# Design review: a nanobody against an excisionase family DNA binding protein

The starting design is a nanobody (VHH) modelled against a mostly loop-lined surface of an excisionase family DNA binding protein from Actinomycetes.

Target sequence: MNEWLTVDLVAQRVNRHKVTVRRALESGEMHGHQTGRGGRWSVAAAAIDAWVQGIDGVDACGCAKARGVP

Starting nanobody: EVQLVESGGGVVQPGGSLRLSCAASGFTISSAVMYWYRQAAGIERELIASILRNGKTRYVDSVKGRFTISRDNSENTMYLQMNSLRAEDTGLYYCTAADVGPGEGGFSGVMYWGQGTLVTVSS

Structure prediction before any mutation:
């Protein structure tokens, strides 16, 4: 599932304030992608579900493609 | 350029201990979410431990209480202390870094991997 959500949509989906969502993204507790410093966050729906479950979301978004692996 | 180099792997008897190191260059280790993965022959690699930018750690159930992830920012190095090793812990251990970059959260879709260090637990 490749649904991507903004911070506002994540906050609506999980019924939390967007400040809470942004803090989780900034720490890495919720896995998301940011376009440069201070840019928008894009969050895969599967990564949101992982955050709710208390597990790492990096494998769930399909974005963890190998780099530097021989 | 971002590089990760694992070391510390070897052959150890069941019940033994090893400490793996992941030396990072090209970025500040605390600016990334760092992971340890392992891969046994013939199966998919498995995420086993993570350390978040804020220092919070997570473990999969199979290693909780036996493995400890940590980092030393002055050495720019992440560690995995492995105690009470079992035969099923045998595999190639990789360190990884996600969202590396000066702006935090870095460039989307980029995850850096080391070449791996082999751990063999056998009697």
């Amino acid at each position: 599932m490749n649904e991507w959500l903004t911070v506002d949509l994540v906050a609506q989906r999980v019924n939390r304030h967007k400040v809470t969502v942004r803090r989780a993204l900034e720490s890495g507790e919720m896995h998301g992608h940011q376009t440069g410093r201070g840019g928008r966050w894009s969050v895969a729906a599967a990564a949101i579900d992982a955050w709710v479950q208390g597990i790492d979301g990096v494998d769930a978004c399909g974005c963890a493609k190998a780099r530097g692996v021989p | 350029e971002v590089q990760l180099v694992e070391s510390g792997g070897g052959v150890v008897q069941p019940g033994g201990s090893l400490r793996l190191s992941c030396a990072a260059s090209g970025f500040t280790i605390s600016s990334a979410v760092m992971y340890w993965y392992r891969q046994a022959a013939g199966i998919e690699r498995e995420l086993i431990a993570s350390i978040l930018r804020n220092g919070k750690t997570r473990y999969v159930d199979s290693v909780k209480g036996r493995f400890t992830i940590s980092r030393d920012n002055s050495e720019n190095t992440m560690y995995l202390q492995m105690n009470s090793l079992r035969a099923e812990d045998t595999g190639l251990y990789y360190c990884t870094a996600a969202d590396v970059g000066p702006g935090e959260g870095g460039f989307s879709g980029v995850m850096y991997w080391g070449q791996g260090t082999l751990v063999t637990v056998s009697s």

Every structure here is a prediction, and every effect on binding is a computational judgment of the modelled interface, not a measurement. Residues are numbered sequentially along each chain, not by an antibody scheme.

The binder's CDR2 lies along target E26 to E29 and reaches target D56. Binder R53 and N54 sit against target S27, while binder L52 covers target G28 and E29. Binder K56 and R58 form salt bridges with target E29 and D56 respectively, and binder S50 also hydrogen-bonds to that aspartate. Further along, binder Y35 and Y37 meet target V58 and D59, and binder M111 and W113 pair backbone to backbone with target R67.

## Variant 1: R53H

The CDR2 substitution R53H is disfavored by the calculation relative to the starting design, which remains the reference (the best design so far). The arginine rests on target S27 and hydrogen-bonds to the backbone of target E26 and S27. The histidine variant cannot be placed reliably, so its contacts are unknown, though a shorter side chain may fail to reach target E26.

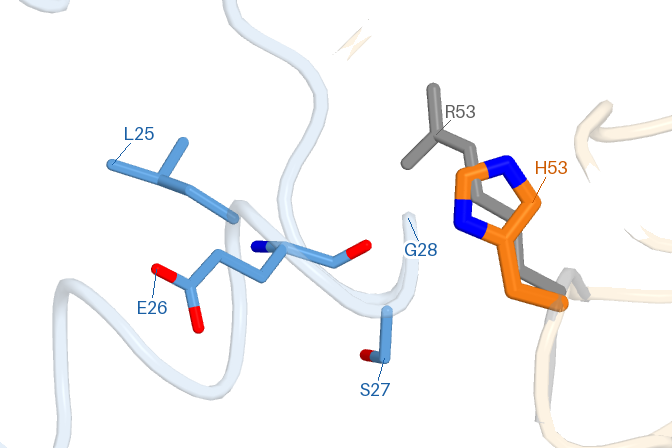
Binder R53H laid onto the earlier pose beside target L25, E26, S27 and G28, with the old side chain gray, the new one orange and target residues blue. Dashes in these pictures mark polar contacts in a single prediction; the text counts only contacts that most of the models share.

## Variant 2: L52H

With L52H in CDR2, predicted binding is essentially unchanged, and the leucine stays. Histidine covers target G28 and E29 as leucine does and adds a hydrogen bond to target D56. Binder N54 gains a hydrogen bond to target E29, and binder R58 settles against target G54 and I55. These extra contacts bring no clear advantage here.

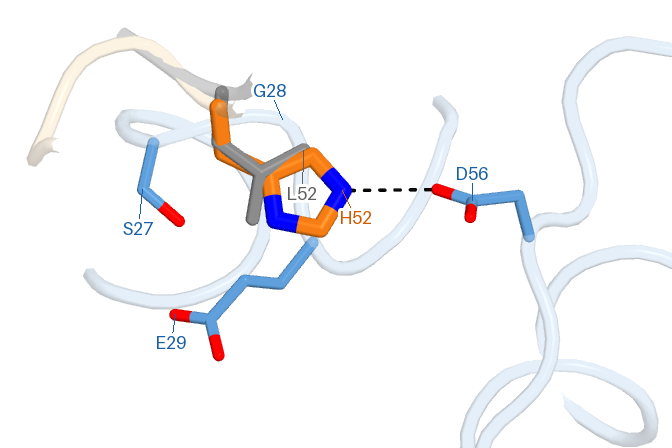
Binder L52H with target S27, G28, E29 and D56.

## Variant 3: A98W, D99Q and S108H

Predicted affinity rises when CDR3 takes A98W, D99Q and S108H together, and this variant becomes the reference. Binder A98 has no consistent partner, whereas tryptophan lies against target H31 and H33. Binder position 99 gives up a marginal contact with target H31 and G32, and binder H108 only grazes target H33 and Q34. A broad aromatic ring meeting the histidines is a plausible source of the gain, but this variant cannot separate the substitutions.

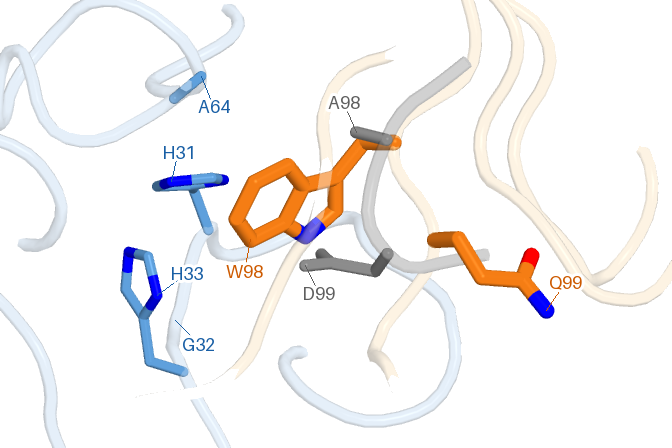
Binder A98W and D99Q with target H31, G32, H33 and A64.

## Variant 4: L52H

On the new reference, L52H improves predicted binding by a large margin and is carried forward. Histidine again keeps leucine's contact with target G28 and E29 while hydrogen-bonding to target D56. Binder N54 bonds to target E29, and binder V33 meets target G28. Binder R58 exchanges its packing against target E29 for a hydrogen bond to the backbone of target G54.

A polar ring plausibly suits this acidic patch better than leucine. Yet histidine's own contacts match those in variant 2, so its value seems to depend on the surrounding design, here the altered CDR3.

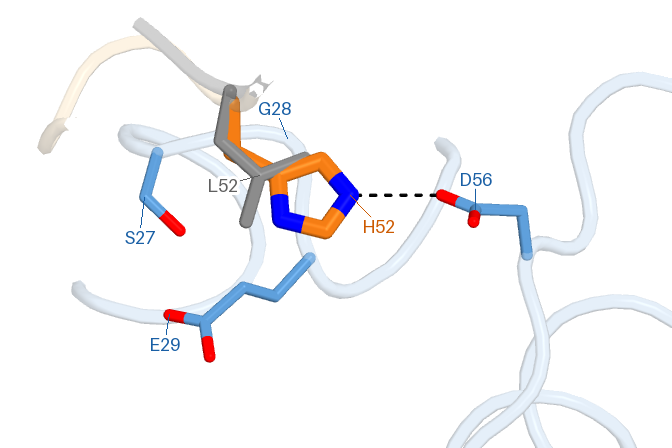
Binder L52H beside target S27, G28, E29 and D56.

## Variant 5: Q99D

Restoring aspartate with Q99D leaves predicted affinity about level, so the reference keeps Q99. Neither side chain holds a lasting contact with the target. Binder V33, V100 and M111 lose their packing against target G28, W41 and V58 respectively, at no evident cost. D99Q therefore seems unlikely to account for the gain in variant 3.

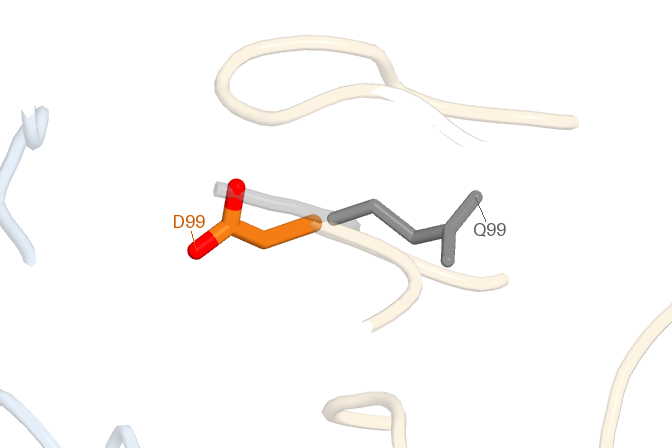
Binder Q99D, with no target residue near enough to be drawn.

## Variant 6: N54T

N54T underperforms in silico and is not kept. In the reference, this CDR2 asparagine lies against target S27 and hydrogen-bonds to target E29, while threonine retains only a faint contact with the serine. Its shorter, branched side chain probably cannot place a donor where the amide does.

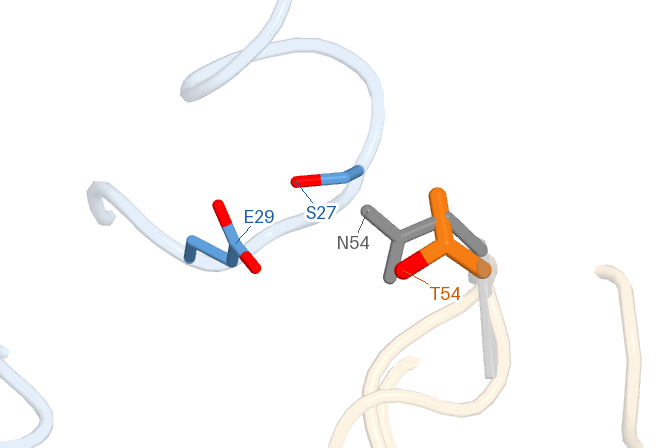
Binder N54T with target S27 and E29.

## Variant 7: H108S

The calculation has no clear preference about H108S, and H108 stays. Histidine brushes target H33, and serine is similarly peripheral to target G32, H33 and Q34. Binder V100 shifts from target W41 to E26, and binder P102 meets target Q34. With positions 99 and 108 each reverting harmlessly, binder W98 becomes the likeliest explanation for variant 3.

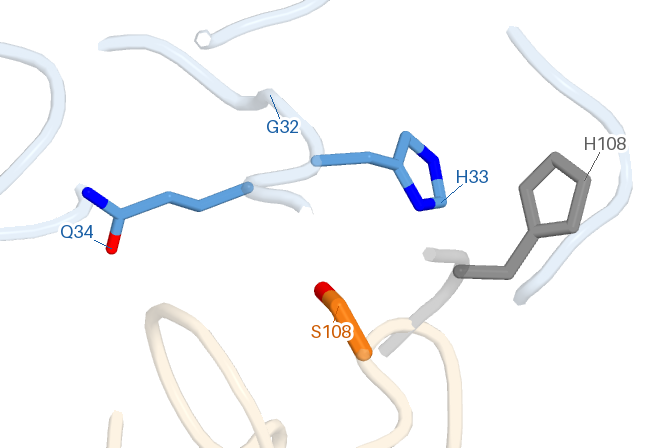
Binder H108S near target G32, H33 and Q34, with the old binder laid onto the new pose.

## Variant 8: M111Y

Predicted affinity falls with M111Y in CDR3, so methionine is retained. It fits against both target V58 and A64, whereas tyrosine keeps only the valine. A flexible chain may follow this small nonpolar surface more closely than a rigid ring can.

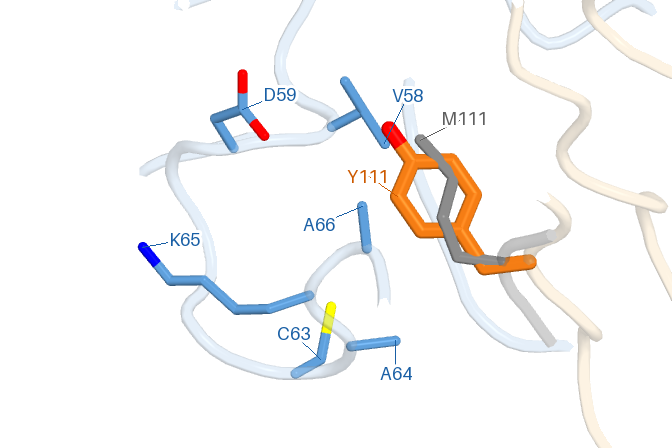
Binder M111Y with target V58, D59, C63, A64, K65 and A66.

## Variant 9: R58Q

R58Q is strongly disfavored by the calculation, and the reference stands. This CDR2 arginine hydrogen-bonds to the backbone of target E29, G54 and I55, lies against target G54 and I55, and forms a salt bridge with target D56. Glutamine bonds only to the backbone of target G54 and D56. New contacts from binder Y35 to target D56 and from binder H108 to target T35 do not compensate. Arginine's length and multiple donors appear to tie together separate stretches of the target.

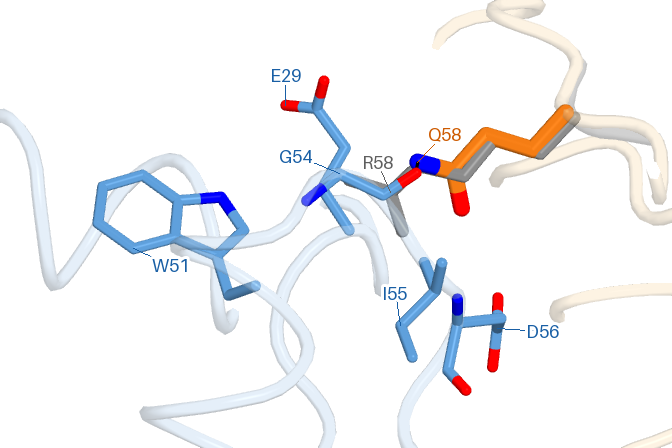
Binder R58Q with target E29, W51, G54, I55 and D56.

## Variant 10: R58S

Predicted binding is sharply reduced by R58S, which is set aside. The arginine's whole network gives way to a glancing contact with target D56. Serine can donate a hydrogen bond, but it is presumably too short to span the site.

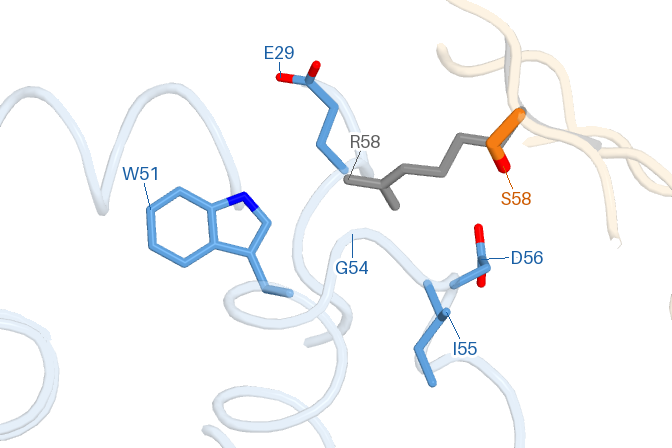
Binder R58S with target E29, W51, G54, I55 and D56.

## Variant 11: K56Y

K56Y in CDR2 lowers predicted affinity, and lysine stays. The lysine only skims target E29 in this reference, although the pair forms a salt bridge in the starting design. Tyrosine makes fuller contact with that glutamate but carries no charge, which suggests that electrostatic attraction matters more here than added packing.

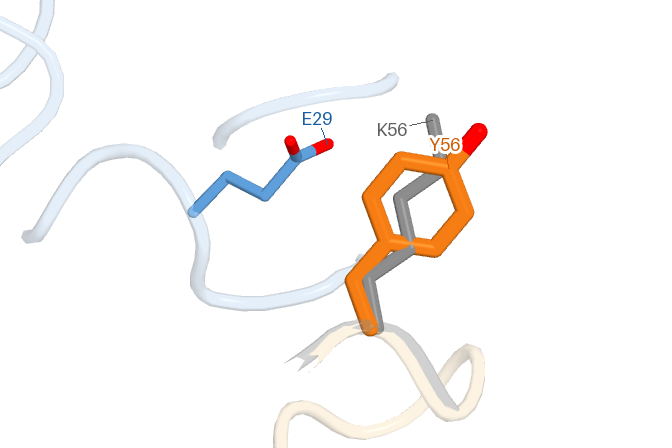
Binder K56Y with target E29.

## Variant 12: R58L

R58L underperforms by a wide margin in silico and is dropped. The prediction yields no dependable pose, so there are no new contacts to read. Leucine's side chain can supply neither arginine's hydrogen bonds nor its charge. Together with glutamine and serine, it points to a need for a long, donor-rich side chain.

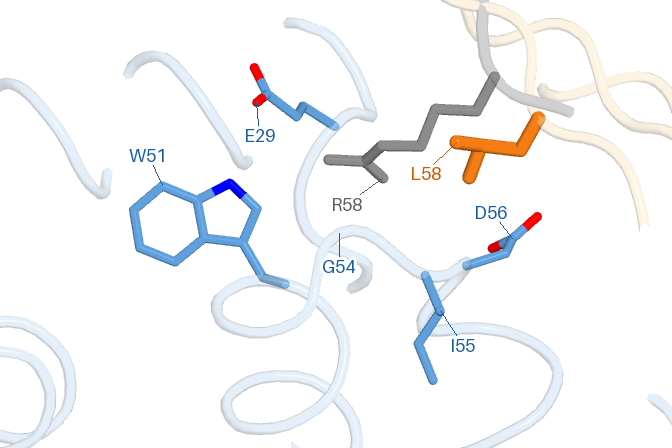
Binder R58L with target E29, W51, G54, I55 and D56.

## Variant 13: H52Y

Predicted binding is about the same with H52Y, so the reference keeps histidine. Tyrosine likewise covers target G28 and E29 and hydrogen-bonds to target D56, and it also leans on that aspartate. Either polar ring seems able to fill the role.

Target D56 gains a hydrogen bond from binder Y35 but loses its bond to binder S50 and its salt bridge with binder R58, which also releases the backbone of target I55. That salt bridge alone is therefore unlikely to explain arginine's importance.

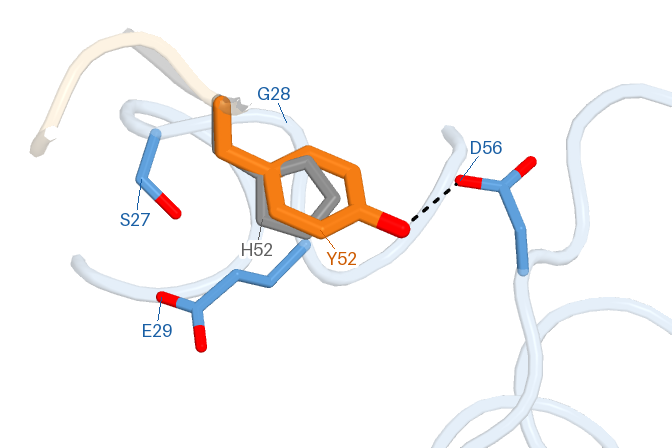
Binder H52Y with target S27, G28, E29 and D56.

## Variant 14: S50P

With S50P, predicted affinity falls steeply, and serine is retained. Proline touches target D56 but cannot replace serine's hydrogen bond, although binder Y35 gains one to the aspartate. Variant 13 tolerates that same exchange, so the cause probably lies elsewhere. Proline may distort the CDR2 backbone: binder R58 loses its contacts with target I55 and also its bond to the backbone of target E29, which survives in variant 13.

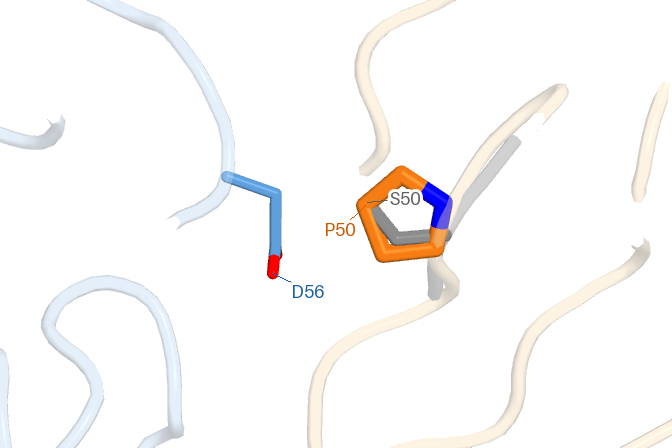
Binder S50P with target D56.

## Variant 15: W98A, F107G and M111I

The combination of W98A, F107G and M111I is heavily disfavored by the calculation, and none is adopted. Binder W98 lies against target H31, H33 and C63, whereas alanine merely grazes target V58. Glycine loses the phenylalanine's slight contact with target H33 and S42, and isoleucine keeps target A64 but gives up target V58. Losing the tryptophan is a likely contributor, although added loop flexibility and poorer packing at binder position 111 cannot be excluded.

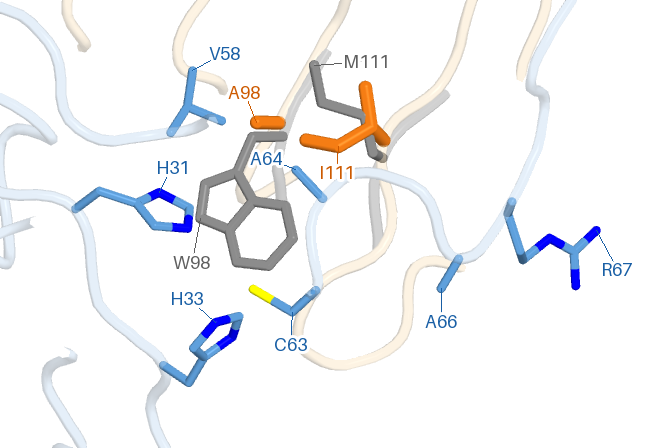
Binder M111I and W98A with target H31, H33, V58, C63, A64, A66 and R67.

## Variant 16: F107Q

F107Q outperforms the reference in silico and is carried forward. Both side chains are peripheral, with phenylalanine near target H33 and S42 and glutamine near target R67. Around them, binder H108 gains a hydrogen bond to the backbone of target Q34, binder V110 meets target R67, and binder V100 moves from target W41 to E26. The benefit may therefore be indirect, arising from how CDR3 settles.

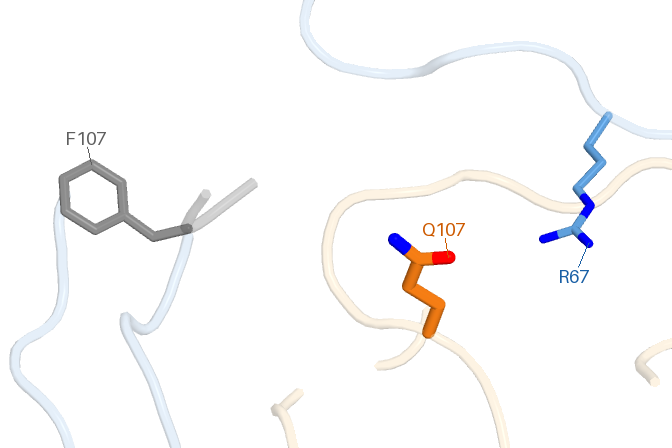
Binder F107Q near target R67, with the old binder laid onto the new pose.

## The resulting design

Variant 16 is the best of the series, with predicted binding far better than that of the starting design. It carries L52H, A98W, D99Q, F107Q and S108H, and its interface is modelled with confidence.

Final nanobody: EVQLVESGGGVVQPGGSLRLSCAASGFTISSAVMYWYRQAAGIERELIASIHRNGKTRYVDSVKGRFTISRDNSENTMYLQMNSLRAEDTGLYYCTAWQVGPGEGGQHGVMYWGQGTLVTVSS

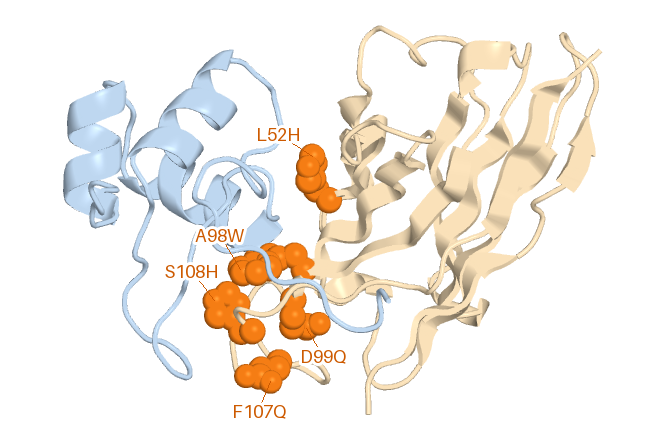
The whole final complex, with the target pale blue, the binder pale orange and side chains that differ from the start as orange spheres.

## What this target wants from a binder

The predictions favor a CDR2 rich in hydrogen-bond donors and positive charge, facing target E29, D56 and the nearby backbone. Binder R58 is central, apparently because it links the backbone of target E29 to the loop around target G54. The preferred binder residues around it are serine at 50, arginine at 53, asparagine at 54 and lysine at 56. Position 52 suits histidine or tyrosine, though histidine's advantage over leucine appears only with the altered CDR3.

In the binder's CDR3, the calculation favors designs with tryptophan at 98 against target H31 and H33, and flexible methionine at 111 against target V58. Glutamine is preferred to phenylalanine at binder position 107, while positions 99 and 108 accept both residues tried. Binder Y37 and W113 hold target D59 and R67 in both the starting and final designs, but no variant tests them.

The predictions argue against shortening or neutralizing binder R58, placing proline at 50, histidine at 53 or threonine at 54, introducing tyrosine at 56 or 111, and combining W98A, F107G and M111I.